# Reading an antibody interface on a Lar family protein

The target was a restriction alleviation protein of the Lar family, possibly one domain of it. The site posed a mixed chemical problem. Greasy residues (M20, M21, W23, P28, A52, L55) lay close to positively charged ones (K17, K22, R35, K36), and an N-terminal segment, Y3 to P7, ran along one side. A binder had to bury the first group, satisfy the second and follow the third.

Target: MNYEPVPQLKPCPFCGKTPMMKWSLDKPIIECANRKCEIQPSTFLHVTTDNARKLASIWNKRKEDE

The starting design was an antibody Fv, with residues numbered sequentially along each chain.

Starting design: VH: QVQLVQSGAEVKKPGASVKVSCKASGYTLRRAQIHWVRQAPGQGLEWIGEFLPAFRVANYNEKFKSKATMTVDTSTNTAYMELSSLRSEDTAVYYCASEWLVSRGGTKRYWGQGTLVTVSS VL: DIQMTQSPSSLSASVGDRVTITCSASSSDGIFYWYQQKPGKAPKLLIYDADILQSGVPSRFSGSGSGTDYTFTISSLQPEDIATYYCQQQANPSSTFGQGTKVEIK

Co-folded model of the target and the binder:
């Protein structure tokens, strides 16, 4: 059983640091873990536990790139 | 009470493989981030890799990506690391570590007691 | 790929002395941790995210820094602080430990 690489995550758009994959209760999220970031944005969206690429694509989406 | 208990010491010949186990109690490894770290005698800590079972993703230190294979058996709550093609320079204490990845919680990282793997002719 | 330089590699100080250990990373990306390791034991996390003390860790331990340069301080060295100390930077896709600093009492 082969695991995929951890997906590449764009830097936090507010502080420039790489975010982390975490859990909020039973929901997987990506969040900025930099305590010095004044915003610390996170995803709190519909996510399946087996779809790391979809979670990454949600975090990586930038309005200007659409 | 959270605890990581690793398998016992191993003595292997060059060219062999070894599989080190790391059994967790007190929390599920499914939602954890699991790390493997080694320490050769008298040397510093060296990161081997990390994996996140529920996300089915892993990163390996480039040095180890062809030598180490990390897996988890969620039914037994046990993480494994297999090392292949052992050489004398692979002699080290191998540690597992894990953290339950909780949003906005402080990071608690739990360490196993270590497993000595000795590779000698 | 992150290069990590920890210094000094060893030091000898008297009880009560202020001890300072530094780590410099080749990149400002990631989260910094500091560990204490005593002989025959697994590493113990003392400080996460550069400056946050773990629960139960004495207040004489502290961390500071940002960007590429980080500092770990023991404000008043105690005999039980004899150990090797490591920094670690964790940044997807990799993680790197410093080389370690062996602290001794003279």
């Amino acid at each position: 059983m082969n695991y995929e690489p951890v997906p590449q995550l764009k830097p936090c758009p507010f502080c420039g640091k790489t975010p982390m994959m975490k859990w909020s209760l039973d929901k997987p999220i990506i969040e900025c873990a930099n305590r010095k970031c004044e915003i610390q944005p996170s995803t709190f969206l519909h996510v399946t536990t087996d779809n790391a690429r979809k979670l990454a694509s949600i975090w990586n989406k930038r309005k200007e790139d659409e | 009470q959270v605890q990581l208990v690793q398998s016992g010491a191993e003595v292997k010949k060059p060219g062999a493989s070894v599989k080190v186990s790391c059994k967790a109690s007190g929390y599920t490894l499914r939602r954890a981030q699991i790390h493997w770290v080694r320490q050769a005698p008298g040397q510093g800590l060296e990161w081997i890799g990390e994996f996140l079972p529920a996300f089915r993703v892993a990163n390996y230190n480039e040095k180890f990506k062809s030598k180490a294979t990390m897996t988890v058996d969620t039914s037994t709550n046990t993480a494994y690391m297999e090392l292949s093609s052992l050489r004398s320079e692979d002699t080290a204490v191998y540690y597992c570590a894990s953290e339950w990845l909780v949003s906005r919680g402080g990071t608690k990282r739990y360490w196993g007691q270590g497993t000595l793997v000795t590779v000698s002719s | 790929d992150i290069q990590m330089t920890q210094s000094p590699s060893s030091l000898s100080a008297s009880v009560g002395d202020r001890v300072t250990i530094t780590c410099s990373a080749s990149s400002s990306d990631g989260i910094f941790y500091w560990y204490q390791q005593k002989p025959g034991k697994a590493p113990k996390l003392l400080i996460y995210d550069a400056d946050i003390l773990q629960s139960g860790v004495p207040s004489r331990f502290s961390g500071s820094g940002s960007g590429t340069d980080y500092t770990f301080t023991i404000s008043s060295l105690q005999p039980e602080d004899i150990a090797t100390y490591y920094c670690q930077q964790q940044a997807n896709p990799s993680s790197t430990f410093g080389q370690g600093t062996k602290v001794e009492i003279k």

In its modelled complex, VH F55 in CDR-H2 sat against M21, P28, A52 and L55 of the target, while neighboring CDR-H2 residues followed the N-terminal segment. The light chain covered K17, T18, M20 and R35. Structures and outcomes alike were computed: a structure prediction model scored each interface, and nothing was measured.

Below, "the parent sequence" means the best design so far. A variant replaced it only when predicted to bind better.

## CDR-H2 along the N-terminal segment

The first variant paired VH R56S with VL D49K, and its binding strength seemed, by prediction, far lower than the parent sequence's. R56 had packed against target Y3 and paired backbone to backbone with E4; D49, in CDR-L2, had rested on target R35. The variant's pose was too uncertain to read. Lysine near R35 probably introduced charge repulsion, but the two mutations were not separated.

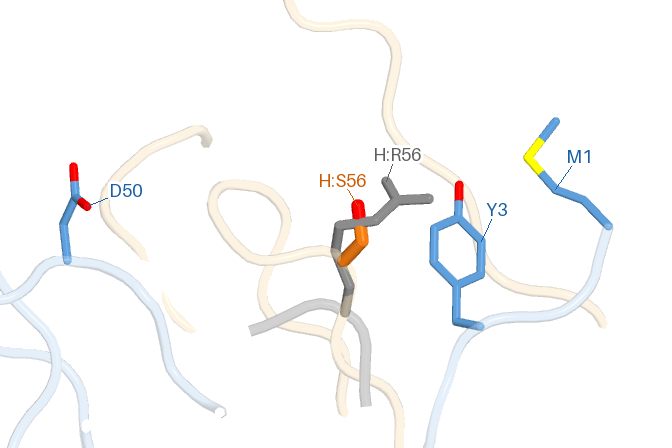
Close-up of VH R56S near target Y3 and D50, with the old side chain gray, the new one orange and the target blue. The close-ups each come from a single predicted structure, whose polar contacts are dashed; the discussion ignores those that don't recur across predictions.

For VH R31M, in CDR-H1, predicted target affinity was similar to that of the parent sequence, which was kept. Arginine had packed on target W23; methionine did the same and also reached D26. Both side chains are long enough to cover an aromatic ring, which may be why the exchange cost little.

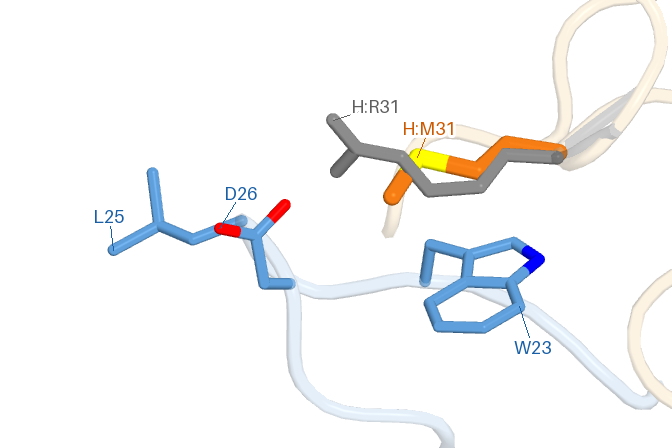
Close-up of VH R31M beside target W23 and D26.

The complex carrying VH R56Y and VL D29Q was predicted to bind far less tightly than the parent sequence. In the parent, R56 touched Y3 and E4, and D29 in CDR-L1 hydrogen-bonded to T18, both to its side chain and to its backbone. With no reliable pose for the variant, the contacts could not say which mutation did the harm.

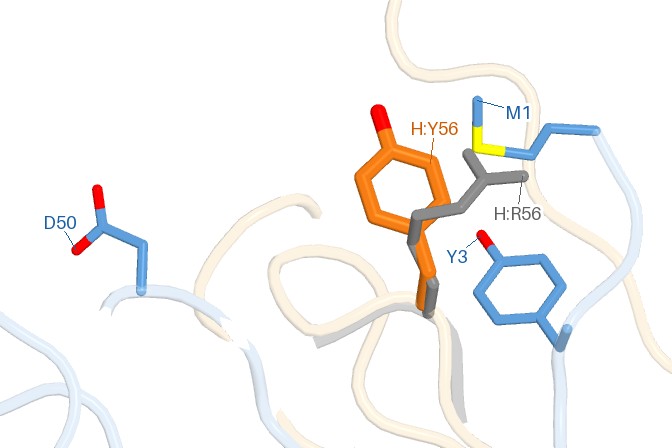
Close-up of VH R56Y near target Y3 and D50.

VH V57F with VL D29V had a neutral predicted influence on binding, so neither mutation was carried forward. F57 kept its hold on target P5 and V6 and spread to P7, M21 and A52, but no longer packed on E4. V29 lost the T18 contacts altogether. The added aromatic surface may have offset lost polar contacts; the pair leaves that open.

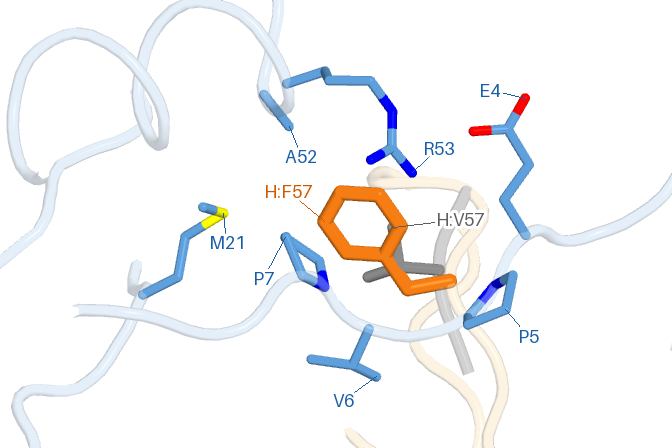
Close-up of VH V57F among target P5, V6, P7, M21 and A52.

## W23, the hydrophobic patch and K17

Binding strength for the VH R31G and F55L variant seemed level with the parent sequence, again a prediction, and the parent stayed. G31 kept only a faint touch on target W23. L55 still packed on M21, P28 and A52 but gave up L55 of the target. Leucine is also greasy, which plausibly let it stand in for phenylalanine here.

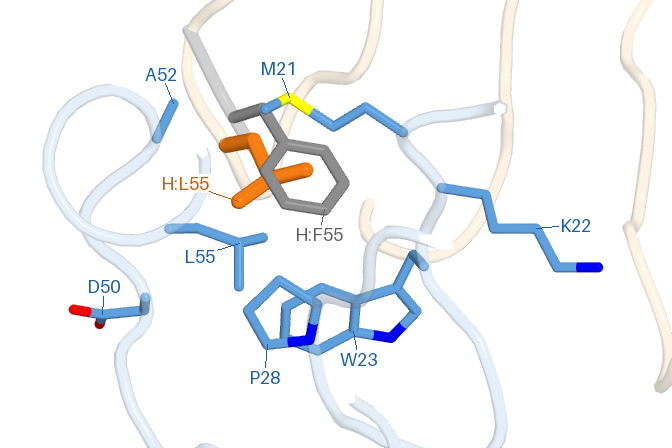
Close-up of VH F55L over target M21, P28, A52 and L55.

With VH R31K and VL N92D, predicted affinity was similar to the parent sequence's, and the parent was retained. K31 still covered target W23 and formed a salt bridge with D26. D92, in CDR-L3, lost the side-chain hydrogen bond that N92 had made to the backbone of P7. A gain on one chain may have balanced a loss on the other.

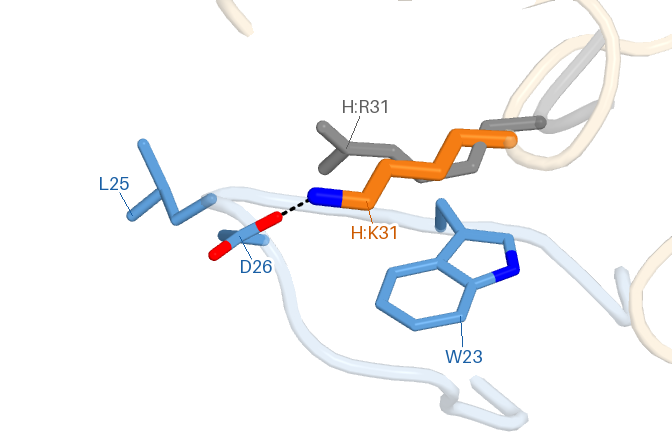
Close-up of VH R31K beside target W23 and D26.

The complex formed by the VL S28N variant was predicted to bind as tightly as the parent sequence, which stayed in place. Residue 28 of CDR-L1 used its own backbone to hydrogen-bond to target K17, and did so with either side chain. That shared backbone contact probably explains the small effect.

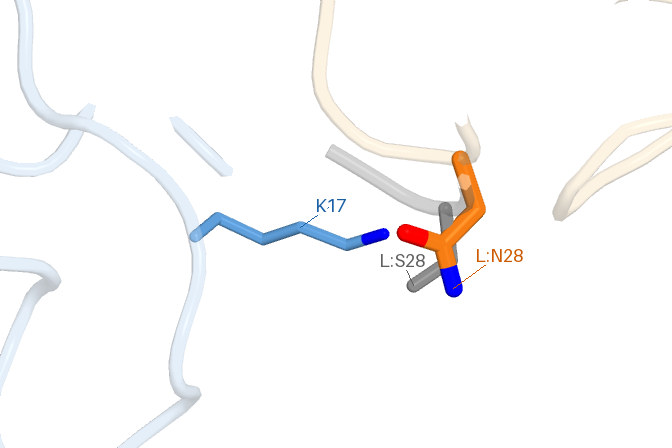
Close-up of VL S28N at target K17.

VH F55S together with A58W strongly disfavored binding in the prediction, and the parent sequence stood. F55 had filled the greasy patch, while A58 had paired through its backbone with target E4 and V6. No dependable pose emerged. Serine is small and polar, so it likely left the patch poorly filled, though bulky W58 could share the blame.

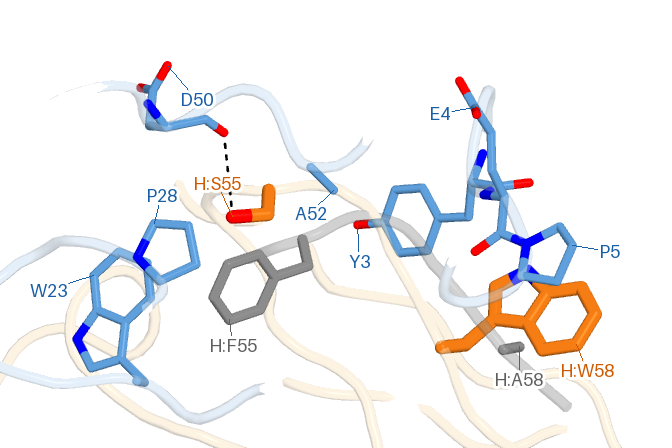
Close-up of VH F55S and A58W near target Y3, E4, P28 and A52.

Binding strength for the VH R30Q and F55D variant was predicted to be far lower than the parent sequence's. R30 had made only marginal contact with target W23, whereas F55 had packed on M21, P28, A52 and L55. The variant's own contacts could not be trusted. A charged aspartate is a poor match for a greasy patch, the likelier problem, although R30Q was not tested alone.

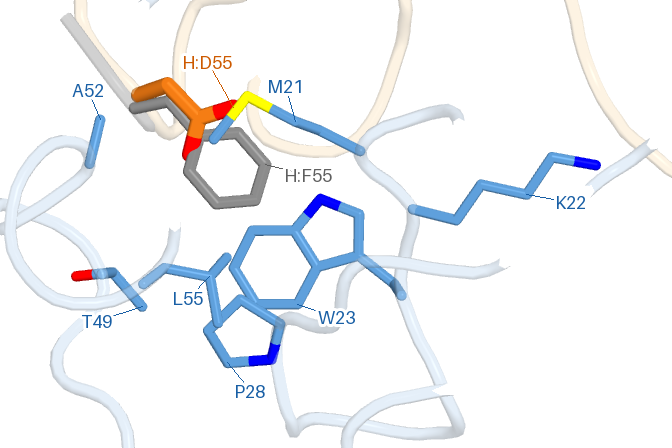
Close-up of VH F55D, laid onto the parent's pose, near target M21, P28, A52 and L55.

## CDR-H3 and CDR-H2 around K22

For VH L101Q, in CDR-H3, predicted affinity was higher than the parent sequence's, and the variant became the new parent. Leucine had only packed against target K22. Glutamine hydrogen-bonded to K22 and also packed on S24. Polar glutamine probably suited these polar neighbors better, and because this was a single mutation, the gain belongs to it.

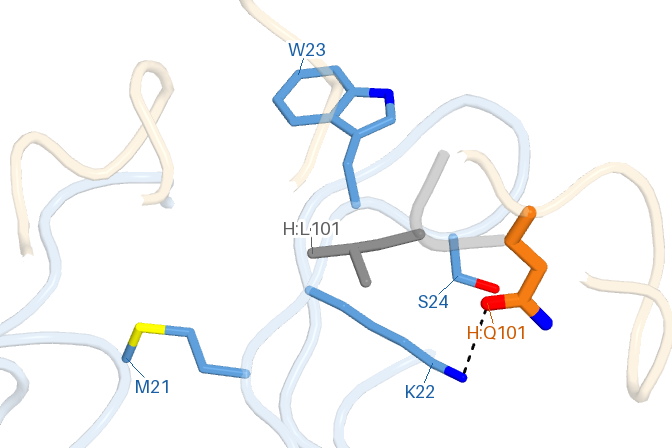
Close-up of VH L101Q at target K22 and S24.

The complex with VH L52F was predicted to bind less tightly than this new parent sequence, so L52 remained. Leucine had lightly touched target M21 and K22; phenylalanine packed on V6 instead. Elsewhere, R30 lost a salt bridge with D50 and F55 lost its contact with K22. The bulkier ring may have disturbed its surroundings.

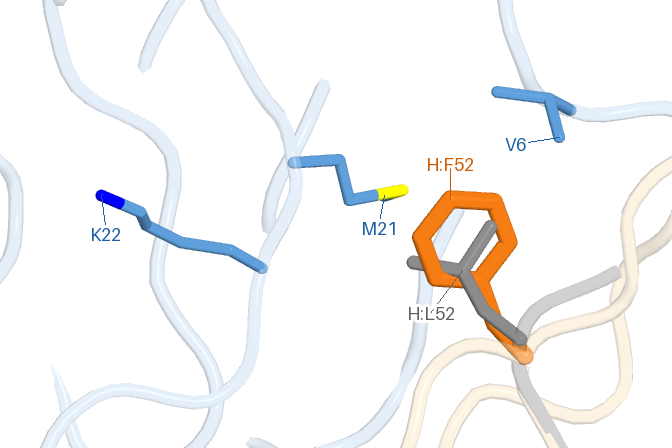
Close-up of VH L52F near target V6, M21 and K22.

VH R31G with R56L disfavored binding in the prediction, and both arginines were kept. G31 barely met target W23. L56 packed on Y3 and preserved the backbone pairing with E4, so its local contacts did not account for the loss. Q101 also stopped packing on S24. Losing the long side chain over W23 may have contributed.

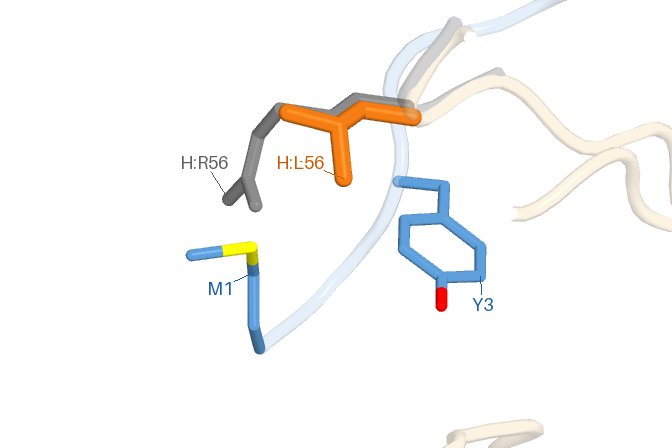
Close-up of VH R56L beside target Y3.

## Around W23, M20 and K17

Binding strength for the VH A54G and VL Q90Y variant seemed higher than the parent sequence's, by prediction, and both mutations were carried forward. A54 had packed on target W23, which G54 only grazed, while F55 now reached W23. In CDR-L3, Q90 had made no steady contact; Y90 packed on M20. That new aromatic contact is a plausible source of the gain, but the pair was not split.

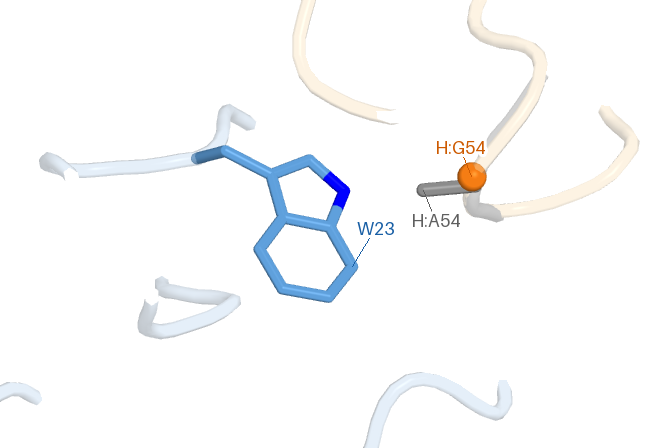
Close-up of VH A54G beside target W23.

With VH R31M and VL G30N, predicted affinity was again higher than the parent sequence's, and both mutations were adopted. M31 packed on target W23 and D26, just as R31 had in this parent. N30, in CDR-L1, gained a backbone hydrogen bond to K17, where G30 had made no steady contact. R31M alone had earlier been neutral, which hints at N30 or the changed background without proving either.

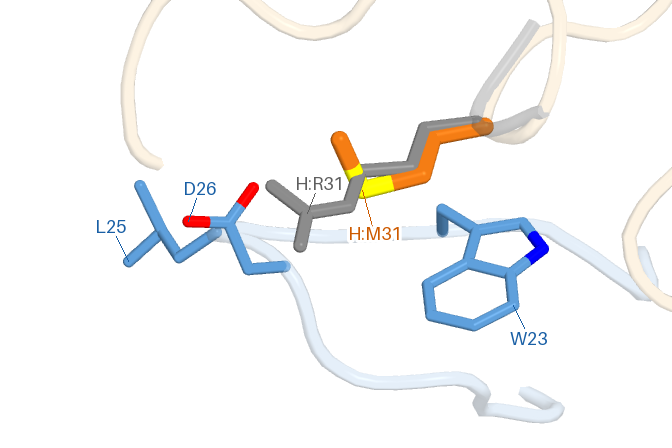
Close-up of VH R31M beside target W23 and D26.

The complex bearing VH A58T and G106D was predicted to bind as tightly as the parent sequence, which was kept. T58 preserved the backbone pairing with target E4 and V6 and added packing on Y3, while R56 lost its own contact there. Residue 106, in CDR-H3, made no steady contact before or after. One Y3 contact may simply have replaced another.

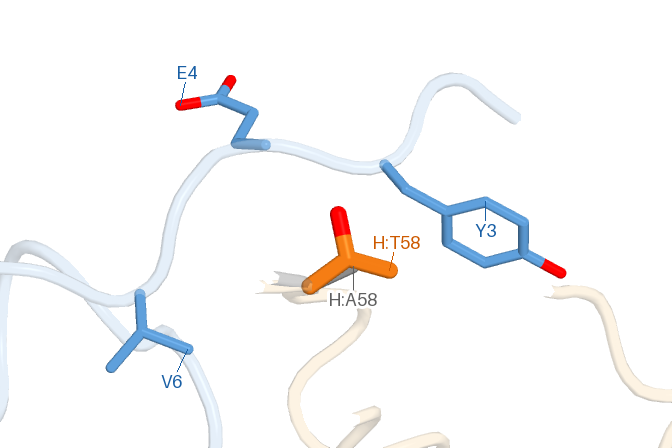
Close-up of VH A58T near target Y3, E4 and V6.

VH F55W with VL S28P disfavored binding in the prediction, so F55 and S28 stayed. W55 still packed on target M21, W23, P28, A52 and L55 and gained I29, but lost K22 and D50. P28 lost the backbone hydrogen bond to K17, as did N30. Proline has no backbone NH to donate, which may have hurt this edge, though the effects of the pair remain entangled.

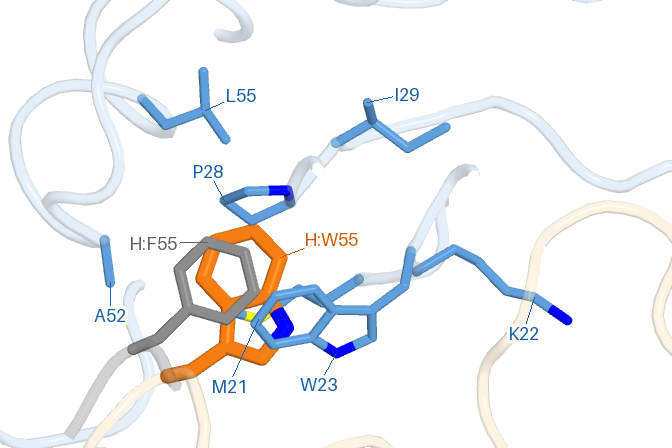
Close-up of VH F55W over target M21, W23, P28, I29, A52 and L55.

## The resulting complex

The best design overall carried VH L101Q, A54G and R31M with VL Q90Y and G30N. Its predicted binding was far stronger than the starting design's, and its modelled interface was confident.

Final design: VH: QVQLVQSGAEVKKPGASVKVSCKASGYTLRMAQIHWVRQAPGQGLEWIGEFLPGFRVANYNEKFKSKATMTVDTSTNTAYMELSSLRSEDTAVYYCASEWQVSRGGTKRYWGQGTLVTVSS VL: DIQMTQSPSSLSASVGDRVTITCSASSSDNIFYWYQQKPGKAPKLLIYDADILQSGVPSRFSGSGSGTDYTFTISSLQPEDIATYYCQQYANPSSTFGQGTKVEIK

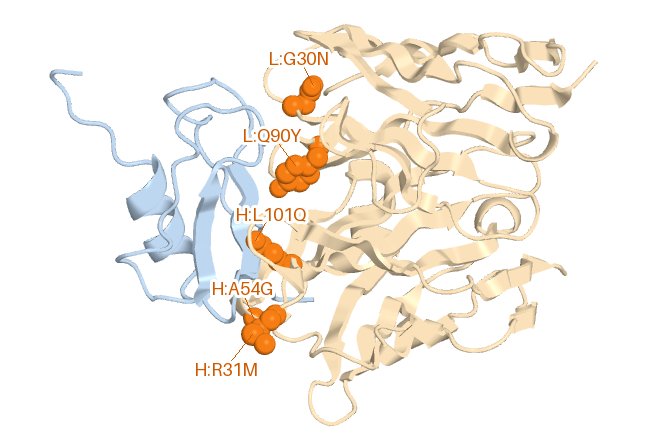
The whole final complex, with the target pale blue, the binder pale orange and the side chains that differ from the start as orange spheres.

## What this target wants from a binder

The predictions favored a large aromatic side chain at VH 55, buried among target M21, W23, P28, A52 and L55. Phenylalanine was best; leucine was tolerated in a pair, tryptophan sat in a weaker pair, and the pairs with serine or aspartate fared far worse. Small or charged residues there are best avoided.

Along the N-terminal segment, the predictions favored keeping R56 against Y3, since every variant that replaced it scored lower, always alongside another mutation. A58 was best kept small enough to preserve backbone pairing with E4 and V6: threonine passed, while tryptophan appeared only in a failed pair. V57 tolerated phenylalanine. L52 was better left as leucine.

Over W23 and D26, VH 31 accepted arginine, lysine or methionine; glycine gave mixed results. At K22 and S24, polar glutamine at VH 101 was clearly preferred to leucine.

On the light chain, an aromatic residue at position 90 for M20 and backbone contacts from positions 28 and 30 to K17 looked favorable, with proline at 28 a risk. The acidic residues D49 and D51 suited R35 and K36, and a positive charge at 49 is best avoided, though that evidence came from a pair.